# Nanobody variants against ribosomal silencing factor RsfS

The target was ribosomal silencing factor RsfS from Actinomycetota.

Target sequence: MNARGARALDAREHALLAAEAASDKKAVDLIAMNVADQLVVTDYFVIATGTSDRHVATIAEAVERRMRDAGVHCIGREGEREARWILLDFGDVVMHVFQPAEREFYRLDKLWNDAERLALPEEIASPETAGAGAGAPDGE

Starting nanobody, numbered sequentially along the chain: EVQLVESGGGLVQTGDSLRLSCAASGSIPNLLYMAWFRQAPGKQRELVARVYPSGSTYYADFAKVRFTISRDTAKQTVYLQMSSLRPEDTAVYYCAVTTFAGSYWGQGTQVTVSS

Structure prediction before any mutation:
């Protein structure tokens, strides 16, 4: 076993954890993409949509908390004040939480259309799990 | 295409300070971060520090006290200020820029710290 293989396995588990945390907060359009061939230290992008600035912030907070509980510390944050696009850098995983307009504008999933997608369980990735009009489930 | 040119390396003595520079050419759309890495002989390349567009920074444990990363956005330049250098800091230092689309590397600059 080499260091690269061991790191990739850990990164996959971290990406799943981030996706699960976002899904628990009713994030929509969840995807995880393997970007390791193009980025040096980042192995996965996890991308989610929140329906409002409060929903985006709630998703990001939940992801950061869940990752921290698993011992994965956030080492960089961008965009929290306006919550139109929040970026959380966990090292091997970068979480992107967008409002719909920003998701469409940046089109990360289209940019990485050929990237290997991490298979997410249907209940996590399903578009039918969106509680869109209700806002953040835990404290709107 | 982003091109990176590093400078500032050289031979110094234990206890000296050294400032590395990395100038990026061209536009850098959708920047995630800029970083310094190093690779000592026989060792794997390791992160030294990152700086994000907001100016926020992250440091590897060995770098937290003695090294400072910074950037000049107008010049598209990232710096590594190294203080209290030790022989174990001897390595090739690489600049990296990471965007949504990929990472770009400089050629590396050698830092050698003698006893």
């Amino acid at each position: 076993m080499n260091a690269r293989g061991a790191r990739a396995l850990d990164a996959r588990e971290h990406a799943l954890l981030a996706a699960e945390a976002a899904s628990d907060k009713k994030a929509v359009d969840l995807i995880a993409m393997n970007v390791a061939d193009q980025l040096v230290v980042t192995d996965y992008f996890v991308i989610a949509t929140g329906t409002s600035d409060r929903h985006v912030a709630t998703i990001a907070e939940a992801v950061e908390r869940r990752m921290r509980d698993a011992g994965v510390h956030c080492i960089g944050r961008e965009g929290e004040r306006e919550a139109r696009w929040i970026l959380l850098d966990f090292g091997d995983v970068v979480m992107h939480v967008f409002q719909p307009a920003e998701r469409e504008f940046y089109r990360l999933d289209k940019l990485w259309n050929d990237a290997e997608r991490l298979a997410l369980p249907e209940e996590i990735a399903s578009p039918e799990t969106a509680g869109a009009g209700a806002g953040a489930p835990d404290g709107e | 295409e982003v091109q990176l040119v590093e400078s500032g390396g050289g031979l110094v003595q234990t206890g000296d300070s050294l400032r590395l520079s990395c100038a990026a050419s061209g536009s850098i759309p959708n920047l995630l971060y800029m970083a310094w890495f190093r690779q000592a002989p026989g060792k794997q390349r390791e992160l030294v520090a990152r700086v994000y567009p907001s100016g926020s920074t992250y440091y590897a444990d060995f770098a937290k006290v003695r090294f400072t990363i910074s950037r000049d956005t107008a010049k598209q330049t990232v710096y590594l200020q190294m203080s209290s250098l030790r022989p174990e800091d001897t390595a090739v230092y690489y600049c990296a820029v990471t965007t949504f689309a990929g990472s770009y590397w400089g050629q590396g600059t050698q830092v050698t710290v003698s006893s």

All structures and effects were computed rather than measured, with each outcome drawn from a comparison of predicted interfaces.

1. Predicted binding after T99R+F100Y deteriorated relative to the starting design. In the binder's CDR3, Thr99 had only brushed target Leu39, while Phe100 had packed against target Trp85, His96, Tyr106 and Leu108. The variant could not be placed reliably, so either the added charge or the added hydroxyl may have been responsible.

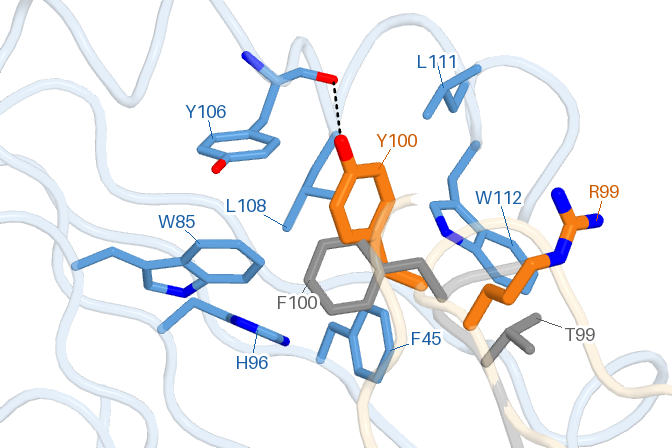
T99R+F100Y near target Trp85, His96, Tyr106 and Leu108, with old side chains in gray, new ones in orange and target residues in blue. Throughout, dashed lines are the polar contacts of just the one model drawn; the text goes by what most predictions agree on, which may be fewer bonds.

2. Carrying L32R+F100L, the binder formed a far weaker predicted interaction, with no dependable binding mode. Leu32 in CDR1 had rested on target Phe45, a nonpolar partner that may not suit a charged arginine. The loss of the ring at binder position 100 could not be judged separately.

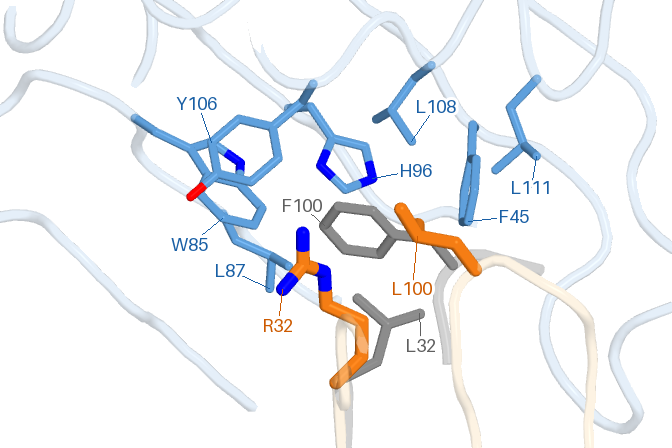
L32R+F100L laid onto the earlier design's pose, near target Phe45, Trp85 and Leu108.

3. In the R50T variant, the modelled hold on the target was much weaker and the pose uncertain. Arg50 in CDR2 had formed a salt bridge with target Asp89. Threonine is short and neutral, so this lone replacement suggested that the site needed a long, positively charged side chain.

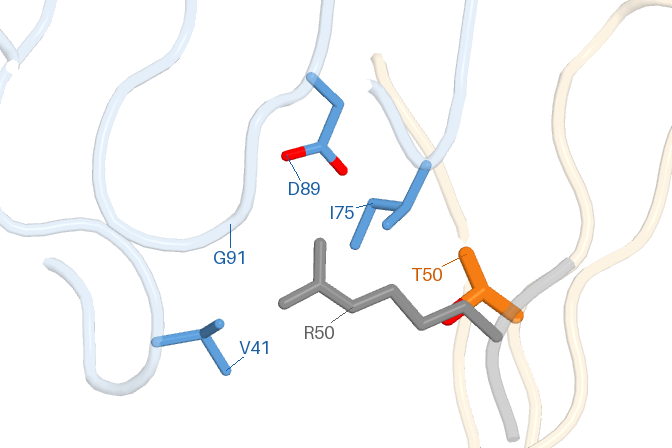
R50T near target Val41, Ile75 and Asp89.

4. P53D+S103N rendered the binder far less potent in the prediction, which settled on no clear pose. Pro53 in CDR2 had lain at the edge of target Glu78, which could repel an aspartate. Ser103 in CDR3 had made a backbone-to-backbone hydrogen bond with target Gln38, where a larger side chain might fit poorly.

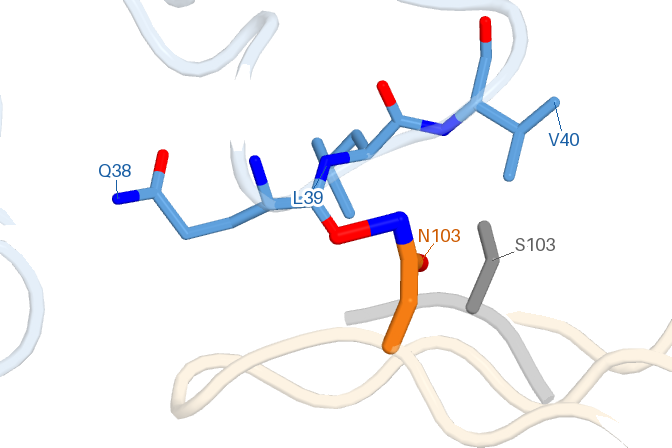
S103N beside target Gln38, Leu39 and Val40.

5. With Y58D+F100L, the outcome was a steep decline in predicted binding. Tyr58 in CDR2 had packed against target Ile75, and aspartate would offer that greasy side chain a charge in place of a ring. No trustworthy complex emerged, and the effect of F100L again could not be separated from that of its partner.

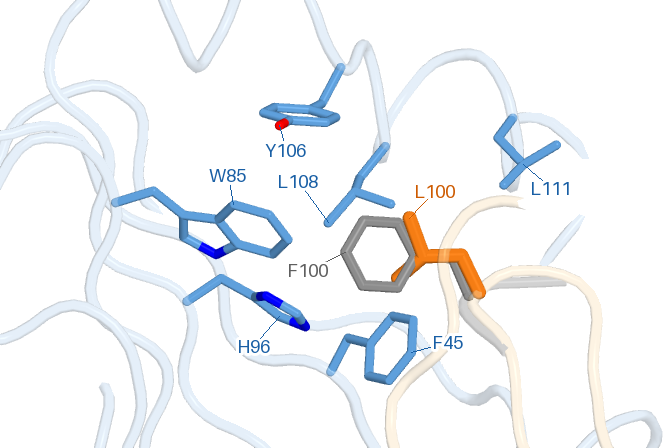
F100L laid onto the earlier design's pose, near target Trp85, His96, Tyr106 and Leu108.

6. Computed binding after Y58V+A101I deteriorated sharply, leaving the pose unresolved. Valine kept binder position 58 nonpolar but may have been too short to reach target Ile75. Ala101 in CDR3 had just grazed target Gln38, Leu111 and Trp112, and there may have been no room for isoleucine.

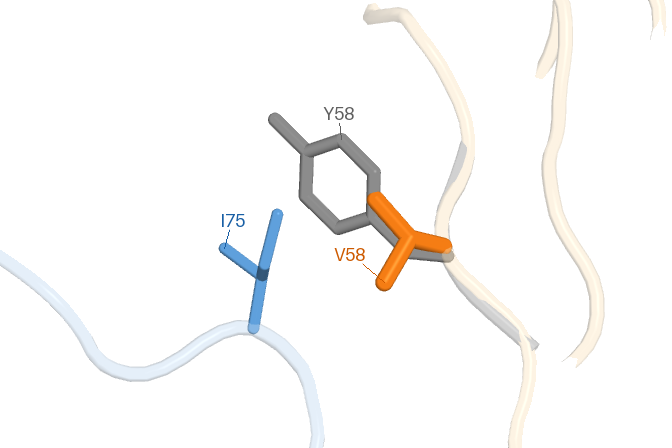
Y58V laid onto the earlier design's pose, beside target Ile75.

7. Carrying R50K+A101G, the binder formed a far stronger predicted interaction, and this variant replaced the starting design as the best design so far. Lys50 kept the salt bridge to target Asp89. Gly101 remained peripheral, skimming target Leu39, Leu111 and Trp112. Such similar contacts did not explain the gain, which could have come from a better-fitting cation, a more flexible CDR3 or both.

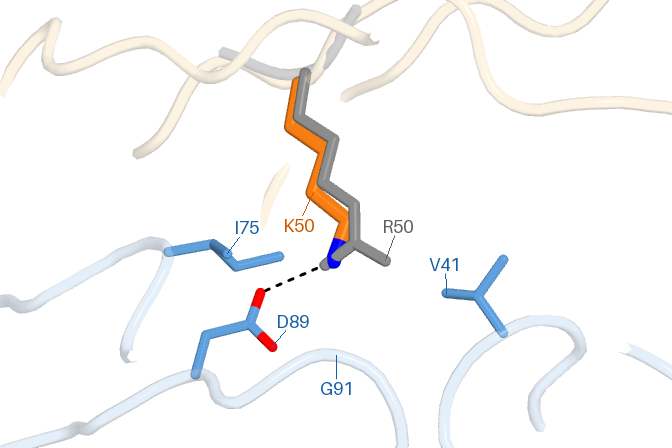
R50K near target Val41, Ile75 and Asp89.

8. In the Y33R+G101D variant, the predicted hold was much weaker than that of the best design so far, and no convincing pose was found. Tyr33 in CDR1 had hydrogen-bonded to target Thr42, a bond that arginine might not reproduce. Aspartate at binder position 101 would also put a charge beside the target's nonpolar Leu39, Leu111 and Trp112.

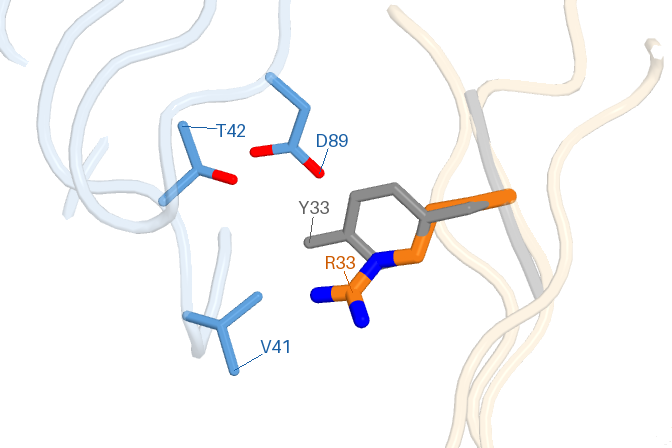
Y33R laid onto the earlier design's pose, near target Val41, Thr42 and Asp89.

9. N30G+T99D rendered the binder much less potent in the model. Asn30 in CDR1 had packed on target Tyr106, whereas glycine only brushed Tyr106 and Trp85. Asp99, like the threonine before it, hardly met target Leu39. The binder's Phe100 lost its backbone hydrogen bond to target Trp112, and new packing by binder Leu32 and Phe100 apparently did not compensate.

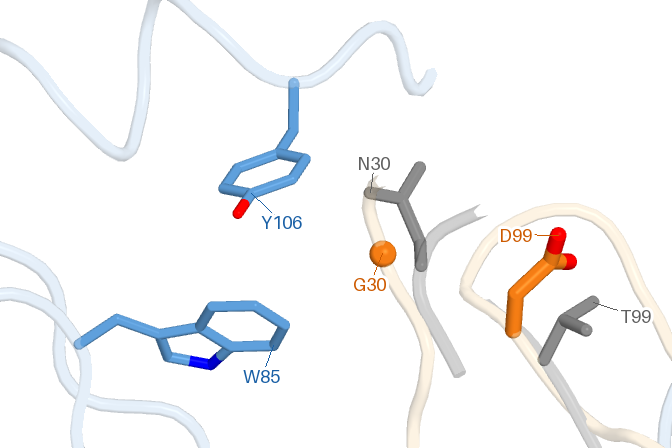
N30G+T99D near target Trp85 and Tyr106.

10. The single replacement Y52S brought a large decline in predicted binding. Tyr52 in CDR2 had lain across target Gly76, Glu78 and Asp89 and hydrogen-bonded to Asp89, while serine offered only a hydrogen bond to Glu78. The binder's Tyr33 switched from target Thr42 to Asp89, and its Ser103 lost the backbone bond to target Gln38. A hydroxyl alone seemed unable to replace the ring's reach and packing.

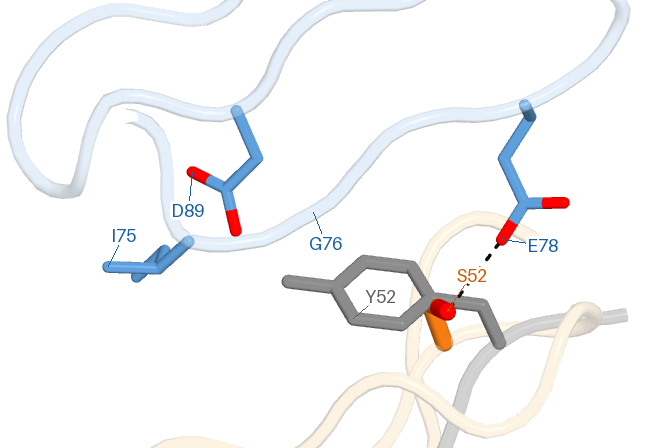
Y52S near target Gly76, Glu78 and Asp89.

11. Predicted binding after K50R+P53R deteriorated greatly. The restored Arg50 still paired with target Asp89. Binder position 53, however, traded proline's packing on target Glu78 for arginine's on Trp85, and the neighboring Ser54 lost its backbone hydrogen bond to Glu78. Proline may have held CDR2 in shape, although the return to Arg50 could also have cost binding.

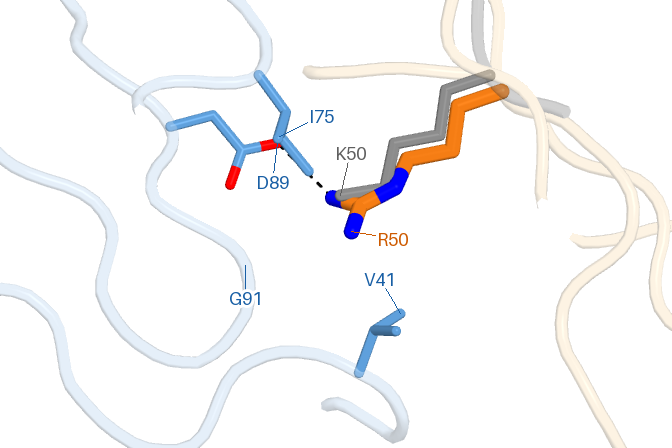
K50R near target Val41, Ile75 and Asp89.

12. Carrying L32S+S103Q, the binder formed a far weaker computed interaction. Ser32 gave up leucine's packing on target Phe45 and found no lasting partner. Gln103 still touched target Leu39 and bonded to the backbone of Val40, but lacked serine's backbone bond to Gln38. The binder's Asn30, Tyr33 and Thr98 also lost contacts, suggesting that CDR1 and CDR3 had both shifted, despite some new packing elsewhere.

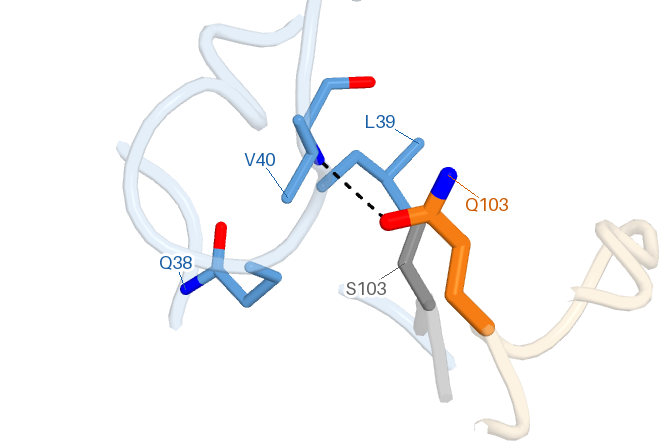
S103Q beside target Gln38, Leu39 and Val40.

13. In the F100V+G101S variant, the predicted hold was stronger, and both replacements joined Lys50 in the best design so far. Val100 gave up the ring's contacts with target His96 and Tyr106 but kept the packing on Trp85 and Leu108 and the backbone hydrogen bond to Trp112. Ser101 lightly touched target Gln38, Leu39 and Trp112. An aromatic residue thus appeared dispensable at binder position 100, but the contacts did not reveal why the pair helped or which replacement mattered.

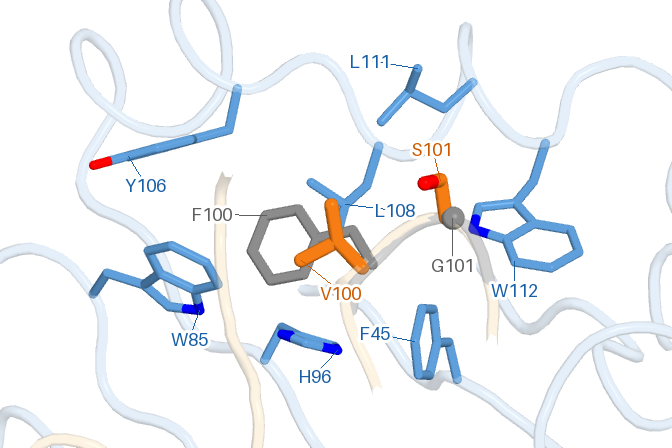
F100V+G101S near target Trp85, His96, Tyr106, Leu108 and Trp112.

14. N30R+S103N rendered the binder far less potent in the prediction. Arg30 packed on target Tyr106 just as asparagine had. Ser103 had nestled against target Leu39 and Val40 and bonded to the backbones of Gln38 and Val40, whereas Asn103 only skimmed this stretch. Binder Tyr33 also lost a bond to the Val40 backbone. These losses pointed toward position 103, though S103N was never tested alone.

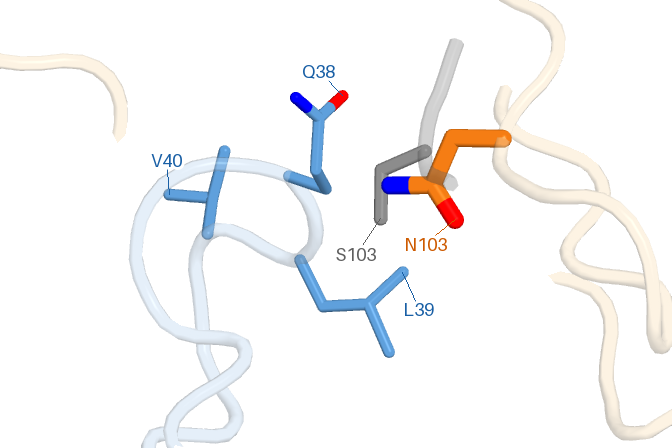
S103N beside target Gln38, Leu39 and Val40.

15. With T98I, the outcome was an improvement in predicted binding, and the replacement was kept. Thr98 in CDR3 had packed on target Leu39, and isoleucine reached Val41 as well, probably because a larger, fully nonpolar side chain better matched this patch. Binder Ser103 gained hydrogen bonds to the backbones of target Gln38 and Leu39, and framework Trp105 gained packing on Val41. These gains apparently outweighed the loss of binder Tyr33's bonds to target Val40 and Thr42 and of binder Phe37's packing on Val40.

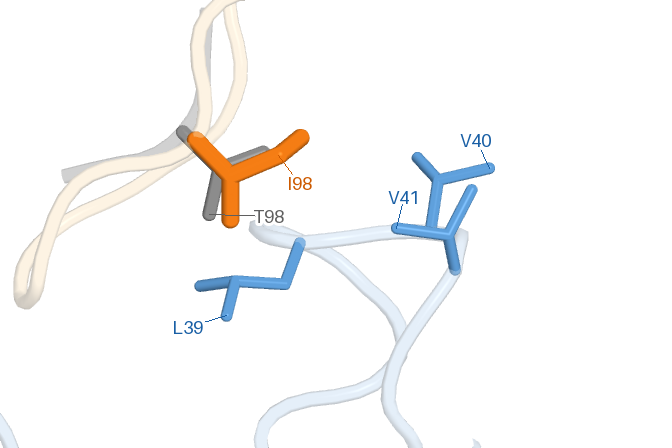
T98I beside target Leu39, Val40 and Val41.

The best design overall carried R50K+T98I+F100V+A101S. It had a confidently modelled interface and was predicted to bind far better than the starting nanobody.

Final sequence: EVQLVESGGGLVQTGDSLRLSCAASGSIPNLLYMAWFRQAPGKQRELVAKVYPSGSTYYADFAKVRFTISRDTAKQTVYLQMSSLRPEDTAVYYCAVITVSGSYWGQGTQVTVSS

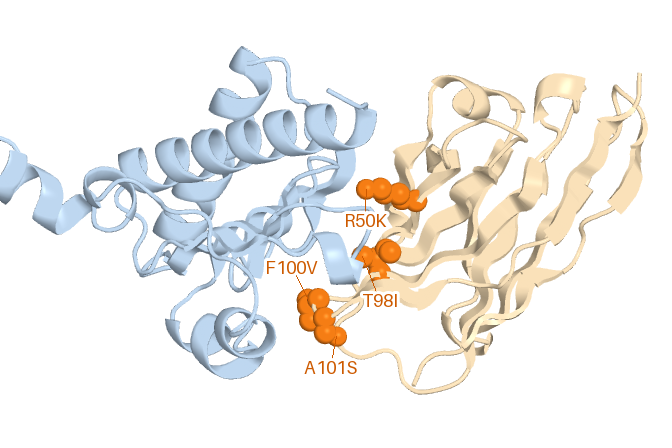
The final complex, with the target in pale blue, the binder in pale orange and the side chains that differ from the start as orange spheres.

On the target's strands, the predictions favored a long cation at binder position 50 to pair with Asp89, with lysine in the best design, and a tyrosine at 52 spanning Gly76, Glu78 and Asp89. Shortening either binder residue to a small polar one was very costly on its own. Binder Pro53, Ser54 and Ser56 engaged target Glu78, and binder Tyr58 covered target Ile75.

Elsewhere the predictions favored mostly nonpolar packing: binder Ile98 on target Leu39 and Val41, framework Phe37 and Trp105 on Val41, and binder Leu32 on target Phe45 and Leu87. Binder Val100 sufficed against target Trp85, Leu108 and Leu111 while keeping its backbone bond to Trp112, and binder Asn30 rested on target Tyr106. Small residues seemed to suit binder positions 101 and 103, with Ser103 bonding to the target backbone at Gln38 and Leu39.

On the weaker evidence of paired replacements, the predictions argued against bulk at binder positions 101 and 103, charge at 53, 99 or 101, polar residues at 32, and removal of the ring at 58.